User: My target is a HEPN domain-containing protein from bacteria: MDELVDYRLDSAKEKLESAKILLDNEHYKDSIGRSYYAIFSAVRAVLAKDAVDFAKHAGVISYFQREYIKTGIFDKKYSTYLQEAFQIRNNCDYNDFYIVAKADAEEQYARAVEYYDAVKMYLTQGK

My starting design is a 64-residue minibinder: MSERRRQELEAEIRRLARIAEGSSRPESLARIARSLLLEAEDDPAEVVESDIRLLERWVEEALQ

Computed backbone of the complex, before any changes:
């Protein structure tokens, strides 16, 4: 496995661990941000396997949607998870008055864990 | 995130990449560093202190 792939998986895992700590300490917006970037790092690990990289988030998302979601390699729910995580993170970043509940942070964390596990399984089963 | 903090993160990534040139896997670590620099240009919030510490740990392991 390419070392960039491994680095991205490690980065995703560390962001999940941070998201959990932040969630447990009631830092919900920060936890949501970590969950988003954990998902995003996992998606970048998949792109690294294809030796593809994009500077912009939109390019990364578009490539994953086209090459991995529409093709059926990953379930359609992972497109929804990614888009919703991006939207919630943007709201947290650009609206100082955006309010998040504990349940929102819990849901985003659970989705990020599921995302990471699915990506790790795909990458480590080595096709 | 401020322009100054972005520049500080990028400087740290470049410092680690230079150290990695003397390691057991200089090309792989350079690729990781370049990927992080690209990400920091687009979204500085994506590259955080934990990414820098992770890269540092990988570089240190490659020097052993």
């Amino acid at each position: 496995m390419d070392e960039l792939v491994d680095y991205r998986l490690d980065s995703a895992k560390e962001k999940l661990e941070s998201a959990k700590i932040l969630l447990d300490n009631e830092h919900y917006k920060d936890s949501i941000g970590r969950s988003y970037y954990a998902i995003f790092s996992a998606v970048r690990a998949v792109l690294a396997k294809d030796a593809v990289d994009f500077a912009k988030h939109a390019g990364v998302i578009s490539y994953f949607q086209r090459e991995y979601i529409k093709t059926g390699i990953f379930d359609k729910k992972y497109s929804t998870y990614l888009q919703e995580a991006f939207q919630i993170r943007n709201n947290c970043d650009y609206n100082d008055f955006y309010i998040v509940a504990k349940a929102d942070a819990e849901e985003q964390y659970a989705r990020a864990v599921e995302y990471y596990d699915a990506v790790k399984m795909y990458l480590t089963q080595g096709k | 995130m401020s322009e100054r903090r972005r520049q500080e993160l990028e400087a740290e990534i470049r410092r680690l990449a230079r150290i990695a040139e003397g390691s057991s896997r200089p090309e792989s670590l350079a690729r990781i560093a370049r990927s992080l620099l690209l990400e920091a240009e687009d979204d500085p919030a994506e590259v955080v202190e934990s990414d820098i510490r992770l890269l540092e740990r990988w570089v240190e392991e490659a020097l052993q």

How does it sit on the target?

Model: The structures and outcomes here are all computed predictions, with no measurements behind them. The binder lays its second and third helices against a mostly helical surface. Binder Ile32, Leu36, Leu54 and Trp58 gather around target Tyr7. Salt bridges surround this cluster, including binder Arg25 and Arg31 to target Glu3 and Asp2, and binder Glu39, Glu46 and Asp51 to target Arg8, Arg44 and Lys15.

User: Compare each binder mutant with the current lead, the best design so far. Should I expect D51L to boost binding?

Model: No, expect a decline. Binder Asp51, on helix 3, forms a salt bridge with target Lys15, a hydrogen bond to target Ser11 and a backbone hydrogen bond to target Tyr7. The mutant cannot be placed reliably, perhaps because leucine offers neither a charge nor a side-chain hydrogen bond.

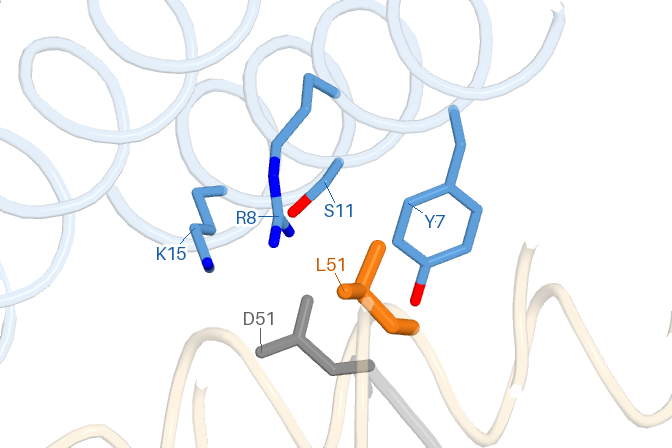
D51L is overlaid on the earlier pose near target Tyr7, Ser11 and Lys15, with the old side chain gray, the new one orange and target residues blue. Only one of the repeated predictions is pictured each time, with dashes for its possible hydrogen bonds; the text follows the consensus of the predictions, so the two can differ.

User: Is the L36D mutant predicted to bind worse than the current lead?

Model: Yes, it is predicted to be worse. Binder Leu36, on helix 2, rests against target Tyr7. With aspartate there, no dependable binding arrangement emerges. A short, charged side chain probably makes a poor cover for an aromatic ring.

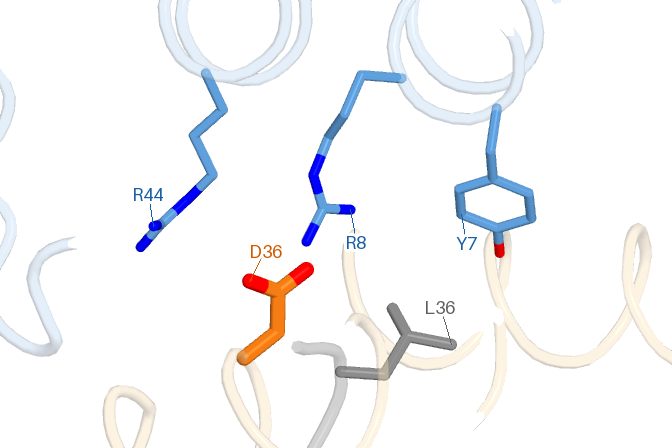
L36D is overlaid on the earlier pose beside target Tyr7, Arg8 and Arg44.

User: Describe the change in predicted affinity resulting from I32K.

Model: Predicted affinity falls, so the starting design remains the current lead. Binder Ile32, on helix 2, nestles against target Leu4 and Tyr7. The mutant's placement is uncertain, but burying a charge between those nonpolar surfaces is likely to be costly.

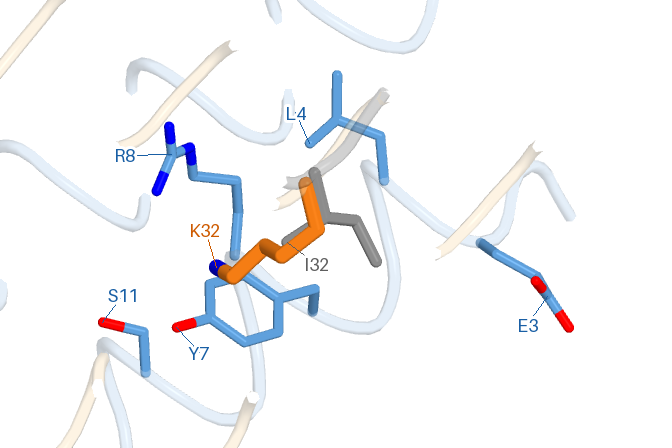
I32K is superimposed on the earlier pose near target Glu3, Leu4 and Tyr7.

User: Should I expect W58K to strengthen binding?

Model: Yes, a large boost is predicted, and this mutant becomes the current lead. Binder Trp58, on helix 3, lies against target Glu3, Asp6 and Tyr7. Lysine keeps touching Glu3 and Tyr7 while forming salt bridges with both acids, which suggests that this acidic patch prefers a positive charge to a large ring. Elsewhere, binder Ile32 gains contact with target Glu3, while binder Arg57 loses its bridge to target Glu14.

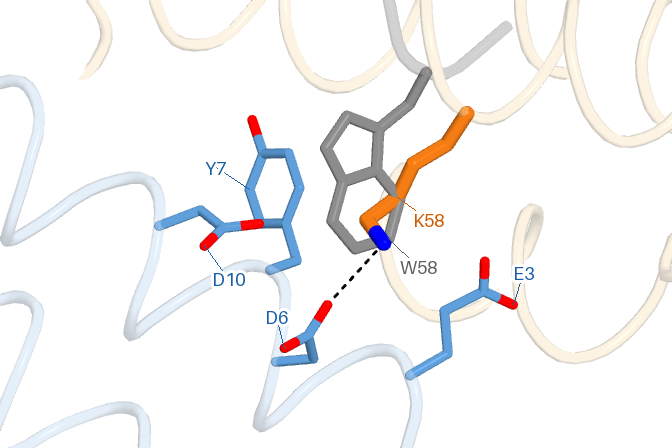
W58K is shown with target Glu3, Asp6, Tyr7 and Asp10.

User: Is L54K worse for predicted binding than the current lead?

Model: No, it is predicted to be better, and it is carried forward. Binder Leu54, on helix 3, contacts target Tyr7, Asp10, Ser11 and Glu14. Lysine stays against the first two and forms a salt bridge with Glu14, which also gains a hydrogen bond from binder Ser50. Pairing that acid plausibly explains the gain.

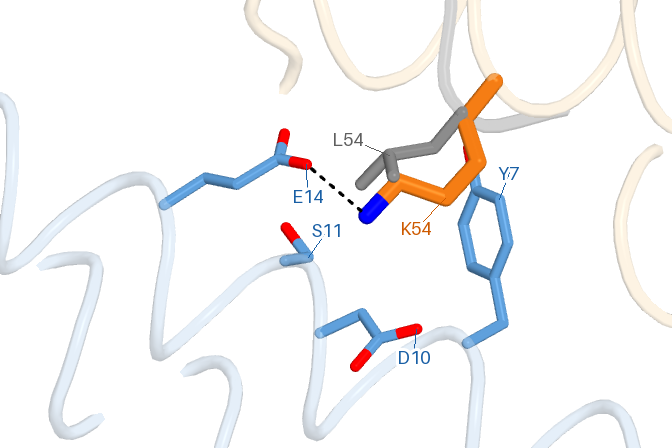
L54K appears beside target Tyr7, Asp10, Ser11 and Glu14.

User: How does predicted affinity change with I32Y?

Model: Predicted affinity falls sharply. Binder Ile32 fits against target Glu3, Leu4 and Tyr7, whereas the tyrosine mutant has no trustworthy placement. The space may be too tight for a bulky ring.

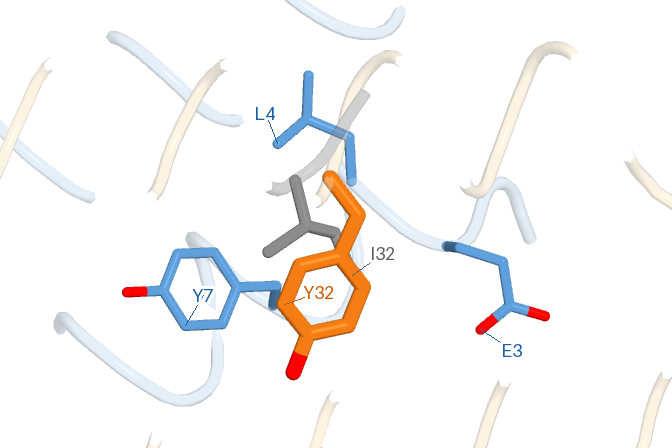
I32Y is shown among target Glu3, Leu4 and Tyr7.

User: Should I expect a boost from I32R?

Model: No, expect a steep decline. The substitution removes the same isoleucine from target Glu3, Leu4 and Tyr7, and leaves the binding geometry unresolved. Arginine could in principle pair with Glu3, but its length and charge seem ill suited to the nonpolar part of the site.

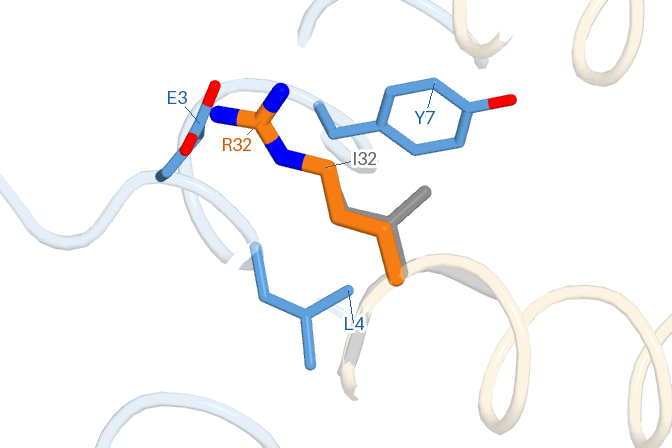
I32R is overlaid on the earlier pose near target Glu3, Leu4 and Tyr7.

User: Is the E10K mutant expected to bind worse than the current lead?

Model: No, it is predicted to be about equivalent, and it is not kept. Binder position 10, on helix 1, makes no lasting target contact as either glutamate or lysine, which probably explains why reversing its charge matters so little. Some contacts shift elsewhere, with binder Glu39 trading its bridge to target Arg8 for one to target Arg44.

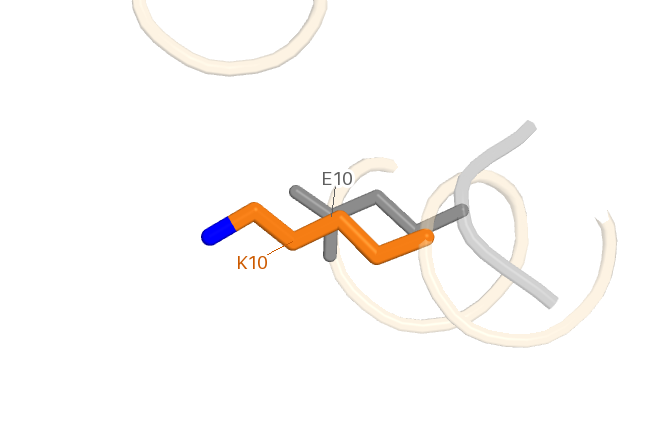
E10K is shown with no target residue near enough to draw.

User: Describe what D51L does to predicted affinity in the current lead.

Model: Predicted affinity drops steeply. Binder Leu51 keeps the backbone hydrogen bond to target Tyr7 and leans on target Tyr7 and Ser11. It lacks aspartate's hydrogen bond to Ser11 and salt bridge to target Lys15, and the added packing apparently cannot replace them. Binder Asp42 also loses its bridge to target Lys56.

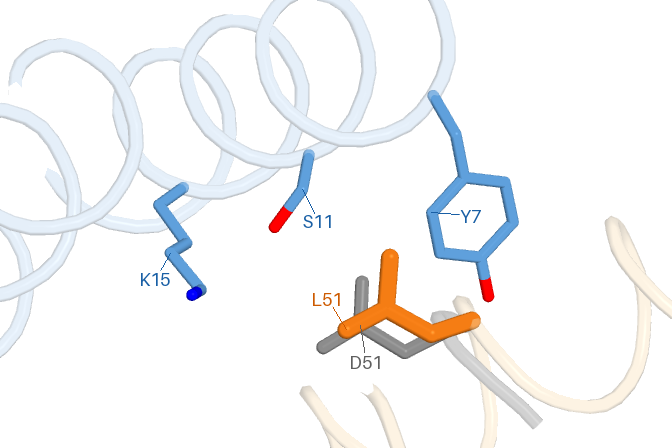
D51L appears with target Tyr7, Ser11 and Lys15.

User: Should I expect I32H and S35D together to boost binding?

Model: No, expect a large decline. On helix 2, binder Ile32 sits against target Glu3, Leu4 and Tyr7, and binder Ser35 hydrogen-bonds to target Arg8. The double mutant cannot be positioned with confidence. A polar ring at position 32 may fit poorly, but the effects of the two substitutions cannot be separated.

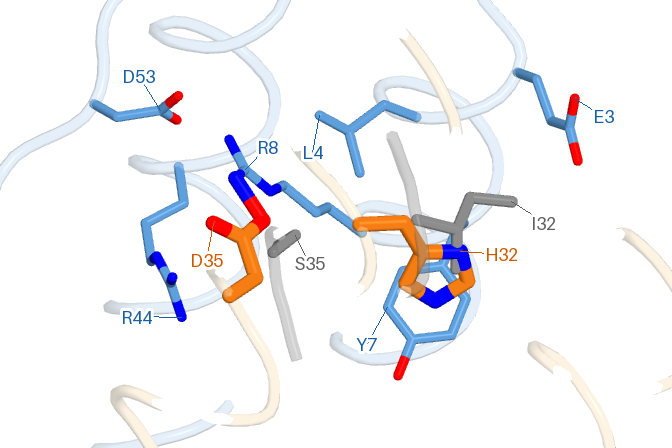
I32H and S35D are shown near target Leu4, Tyr7, Arg8 and Asp53.

User: Is the R31M mutant a weaker predicted binder than the current lead?

Model: Yes, it is predicted to be far weaker. Binder Arg31, on helix 2, bridges to target Asp2, touches target Leu4 and hydrogen-bonds to the backbone of target Ala48. Methionine only grazes Leu4, so arginine's charged tip appears to be what matters.

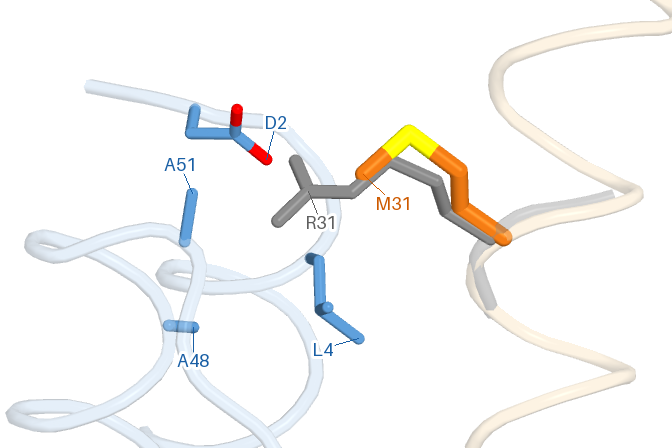
R31M is shown with target Asp2, Leu4 and Ala48.

User: Describe the change in predicted affinity from E39Q combined with K54L.

Model: Predicted affinity rises, making this the current lead. On helix 2, binder Gln39 stays against target Arg44 but lacks glutamate's bridge to target Arg8. Binder position 54 returns to leucine, exchanging its bridge to target Glu14 for broader packing along that target helix. Binder Asp43 also regains a hydrogen bond to target His57.

Only Gln39 distinguishes this mutant from the earlier W58K lead, which indirectly suggests that glutamine helps. The contacts do not clearly show why.

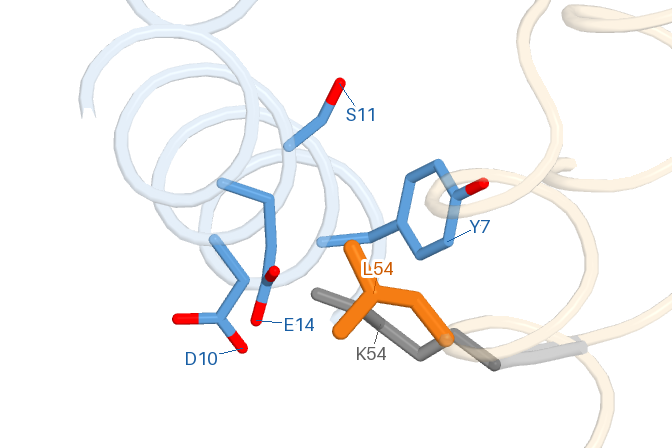
K54L appears beside target Tyr7, Asp10, Ser11 and Glu14.

User: Should I expect R25N with V48R to improve binding?

Model: No, expect a large drop. Binder Arg25, in a loop, forms a salt bridge with target Glu3, which asparagine hardly reaches. On helix 3, binder Val48 only brushes target Lys15 and Arg34, while arginine presses its positive charge close to Arg34. The lost attraction, the new repulsion or both could be responsible.

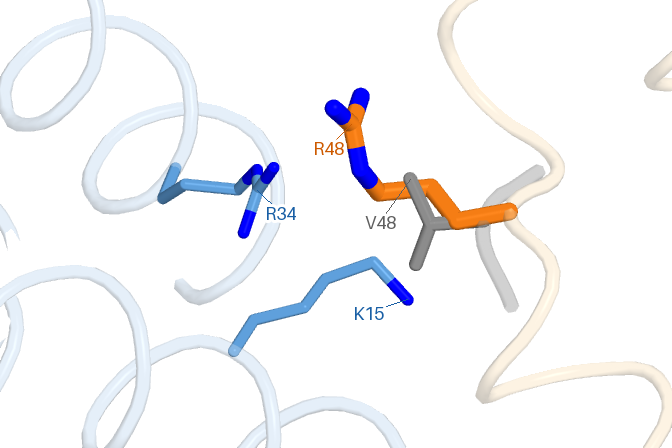
V48R is shown with target Lys15 and Arg34.

User: Is L36F predicted to bind worse than the current lead?

Model: Yes, predicted binding is much worse. Binder Leu36 sits against target Tyr7, but phenylalanine, though larger, scarcely meets it. Binder Lys58 also loses its hold on target Glu3. Together with L36D, this suggests that the site needs leucine's shape as well as its nonpolar character.

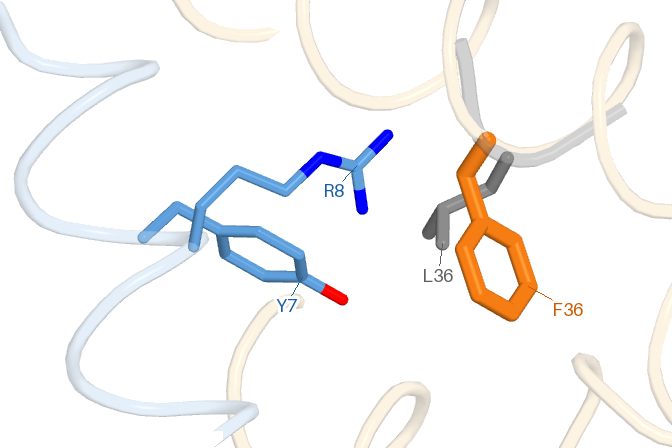
L36F appears near target Tyr7 and Arg8.

User: How does predicted affinity respond to D51L with Gln39 in the binder?

Model: Predicted affinity falls a long way. Binder Asp51 still bonds to target Tyr7, Ser11 and Lys15, and the leucine mutant finds no reliable position. The preference for a polar side chain here seems to persist across backgrounds.

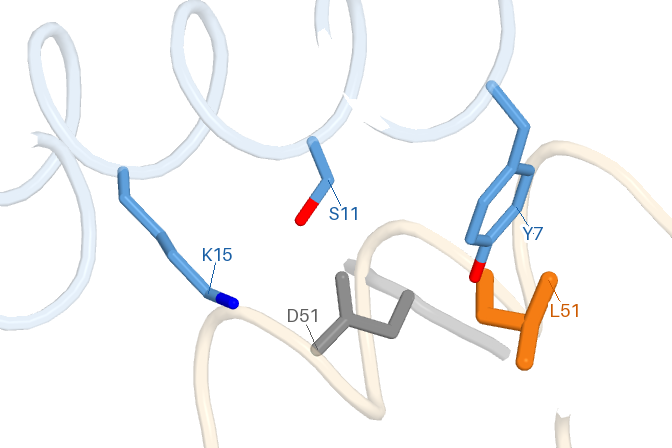
D51L is superimposed on the earlier pose beside target Tyr7, Ser11 and Lys15.

User: Should I expect E46I to boost binding?

Model: No, expect a sharp decline. Binder Glu46, on helix 3, lies against target Tyr37 and Phe40, and isoleucine does too. What disappears is the salt bridge to target Arg44, the hydrogen bond to target His57 and a backbone hydrogen bond to target Lys15. Those polar links are probably the position's main contribution.

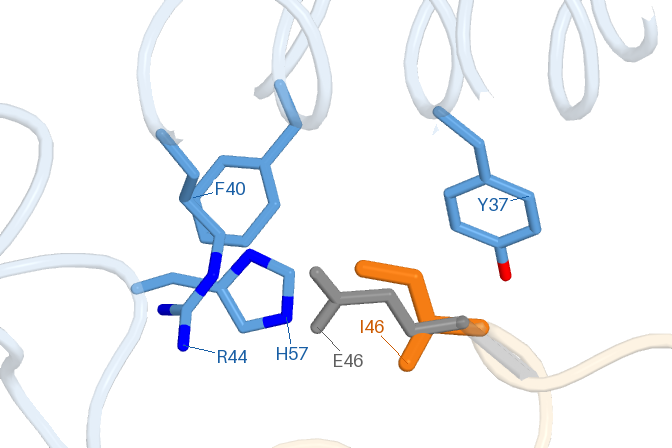
E46I is shown among target Tyr37, Phe40, Arg44 and His57.

User: Is the D51E mutant expected to bind worse than the current lead?

Model: No, it is predicted to bind better and becomes the current lead. Binder Glu51 preserves aspartate's bonds to target Tyr7, Ser11 and Lys15 and adds a hydrogen bond to Tyr7. The extra methylene probably gives the same charge a better reach. Nearby, binder Leu38 gains contact with target Asp53 and Phe54, although binder Asp43 lets go of target Tyr37.

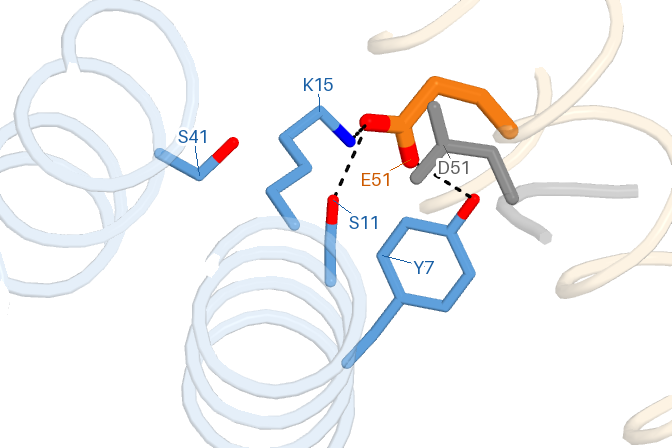
D51E appears with target Tyr7, Ser11, Lys15 and Ser41.

User: Describe the change in predicted affinity resulting from E41V.

Model: Predicted affinity holds roughly steady, so the current lead stays. On helix 2, binder Glu41 skims target Ala55, and valine settles against it more fully. Binder Asp42 loses its bridge to target Lys56, which may offset that gain.

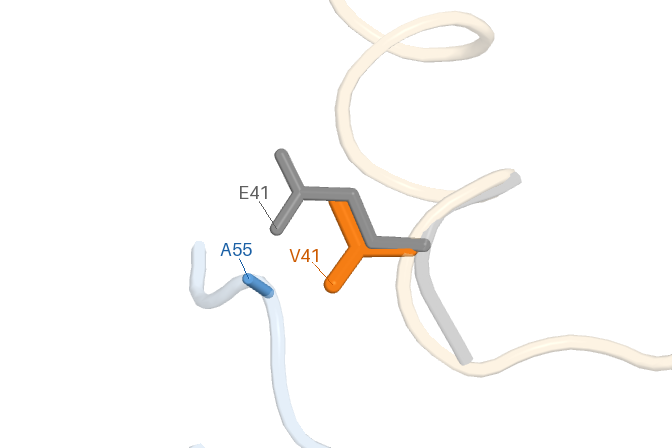
E41V is shown beside target Ala55.

User: Which design comes out best overall?

Model: The design carrying E39Q, D51E and W58K has a confidently modelled interface and is predicted to bind far better than the start. Its sequence is: MSERRRQELEAEIRRLARIAEGSSRPESLARIARSLLLQAEDDPAEVVESEIRLLERKVEEALQ

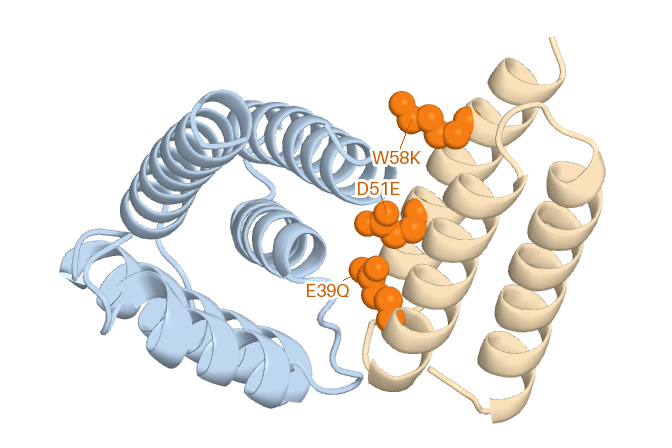
The whole final complex shows the target in pale blue and the binder in pale orange, with side chains that differ from the start as orange spheres.

User: What does this target want from a binder?

Model: The predictions favor a compact aliphatic core around target Leu4 and Tyr7, supplied by binder Ile32 and Leu36. Charged and aromatic replacements fare poorly at both. Binder position 54 seems more tolerant, with leucine and lysine each appearing in an improved design.

Around the core, they favor complementary charges. Binder Arg31 pairs with target Asp2, and binder Lys58 faces the target's acidic patch, pairing with Asp10 in the final model. Binder Arg25 bridges to target Glu3, though its contribution is not isolated. Acids suit binder position 51, preferably glutamate for target Tyr7, Ser11 and Lys15, and position 46, whose partner in the final model is target Arg34. Neutral glutamine appears to suit binder position 39, beside target Arg44.

The predictions disfavor swapping the charged side chains at binder positions 31, 46 and 51 for nonpolar ones, even where packing survives. More tentatively, they argue against placing a positive charge beside target Arg34.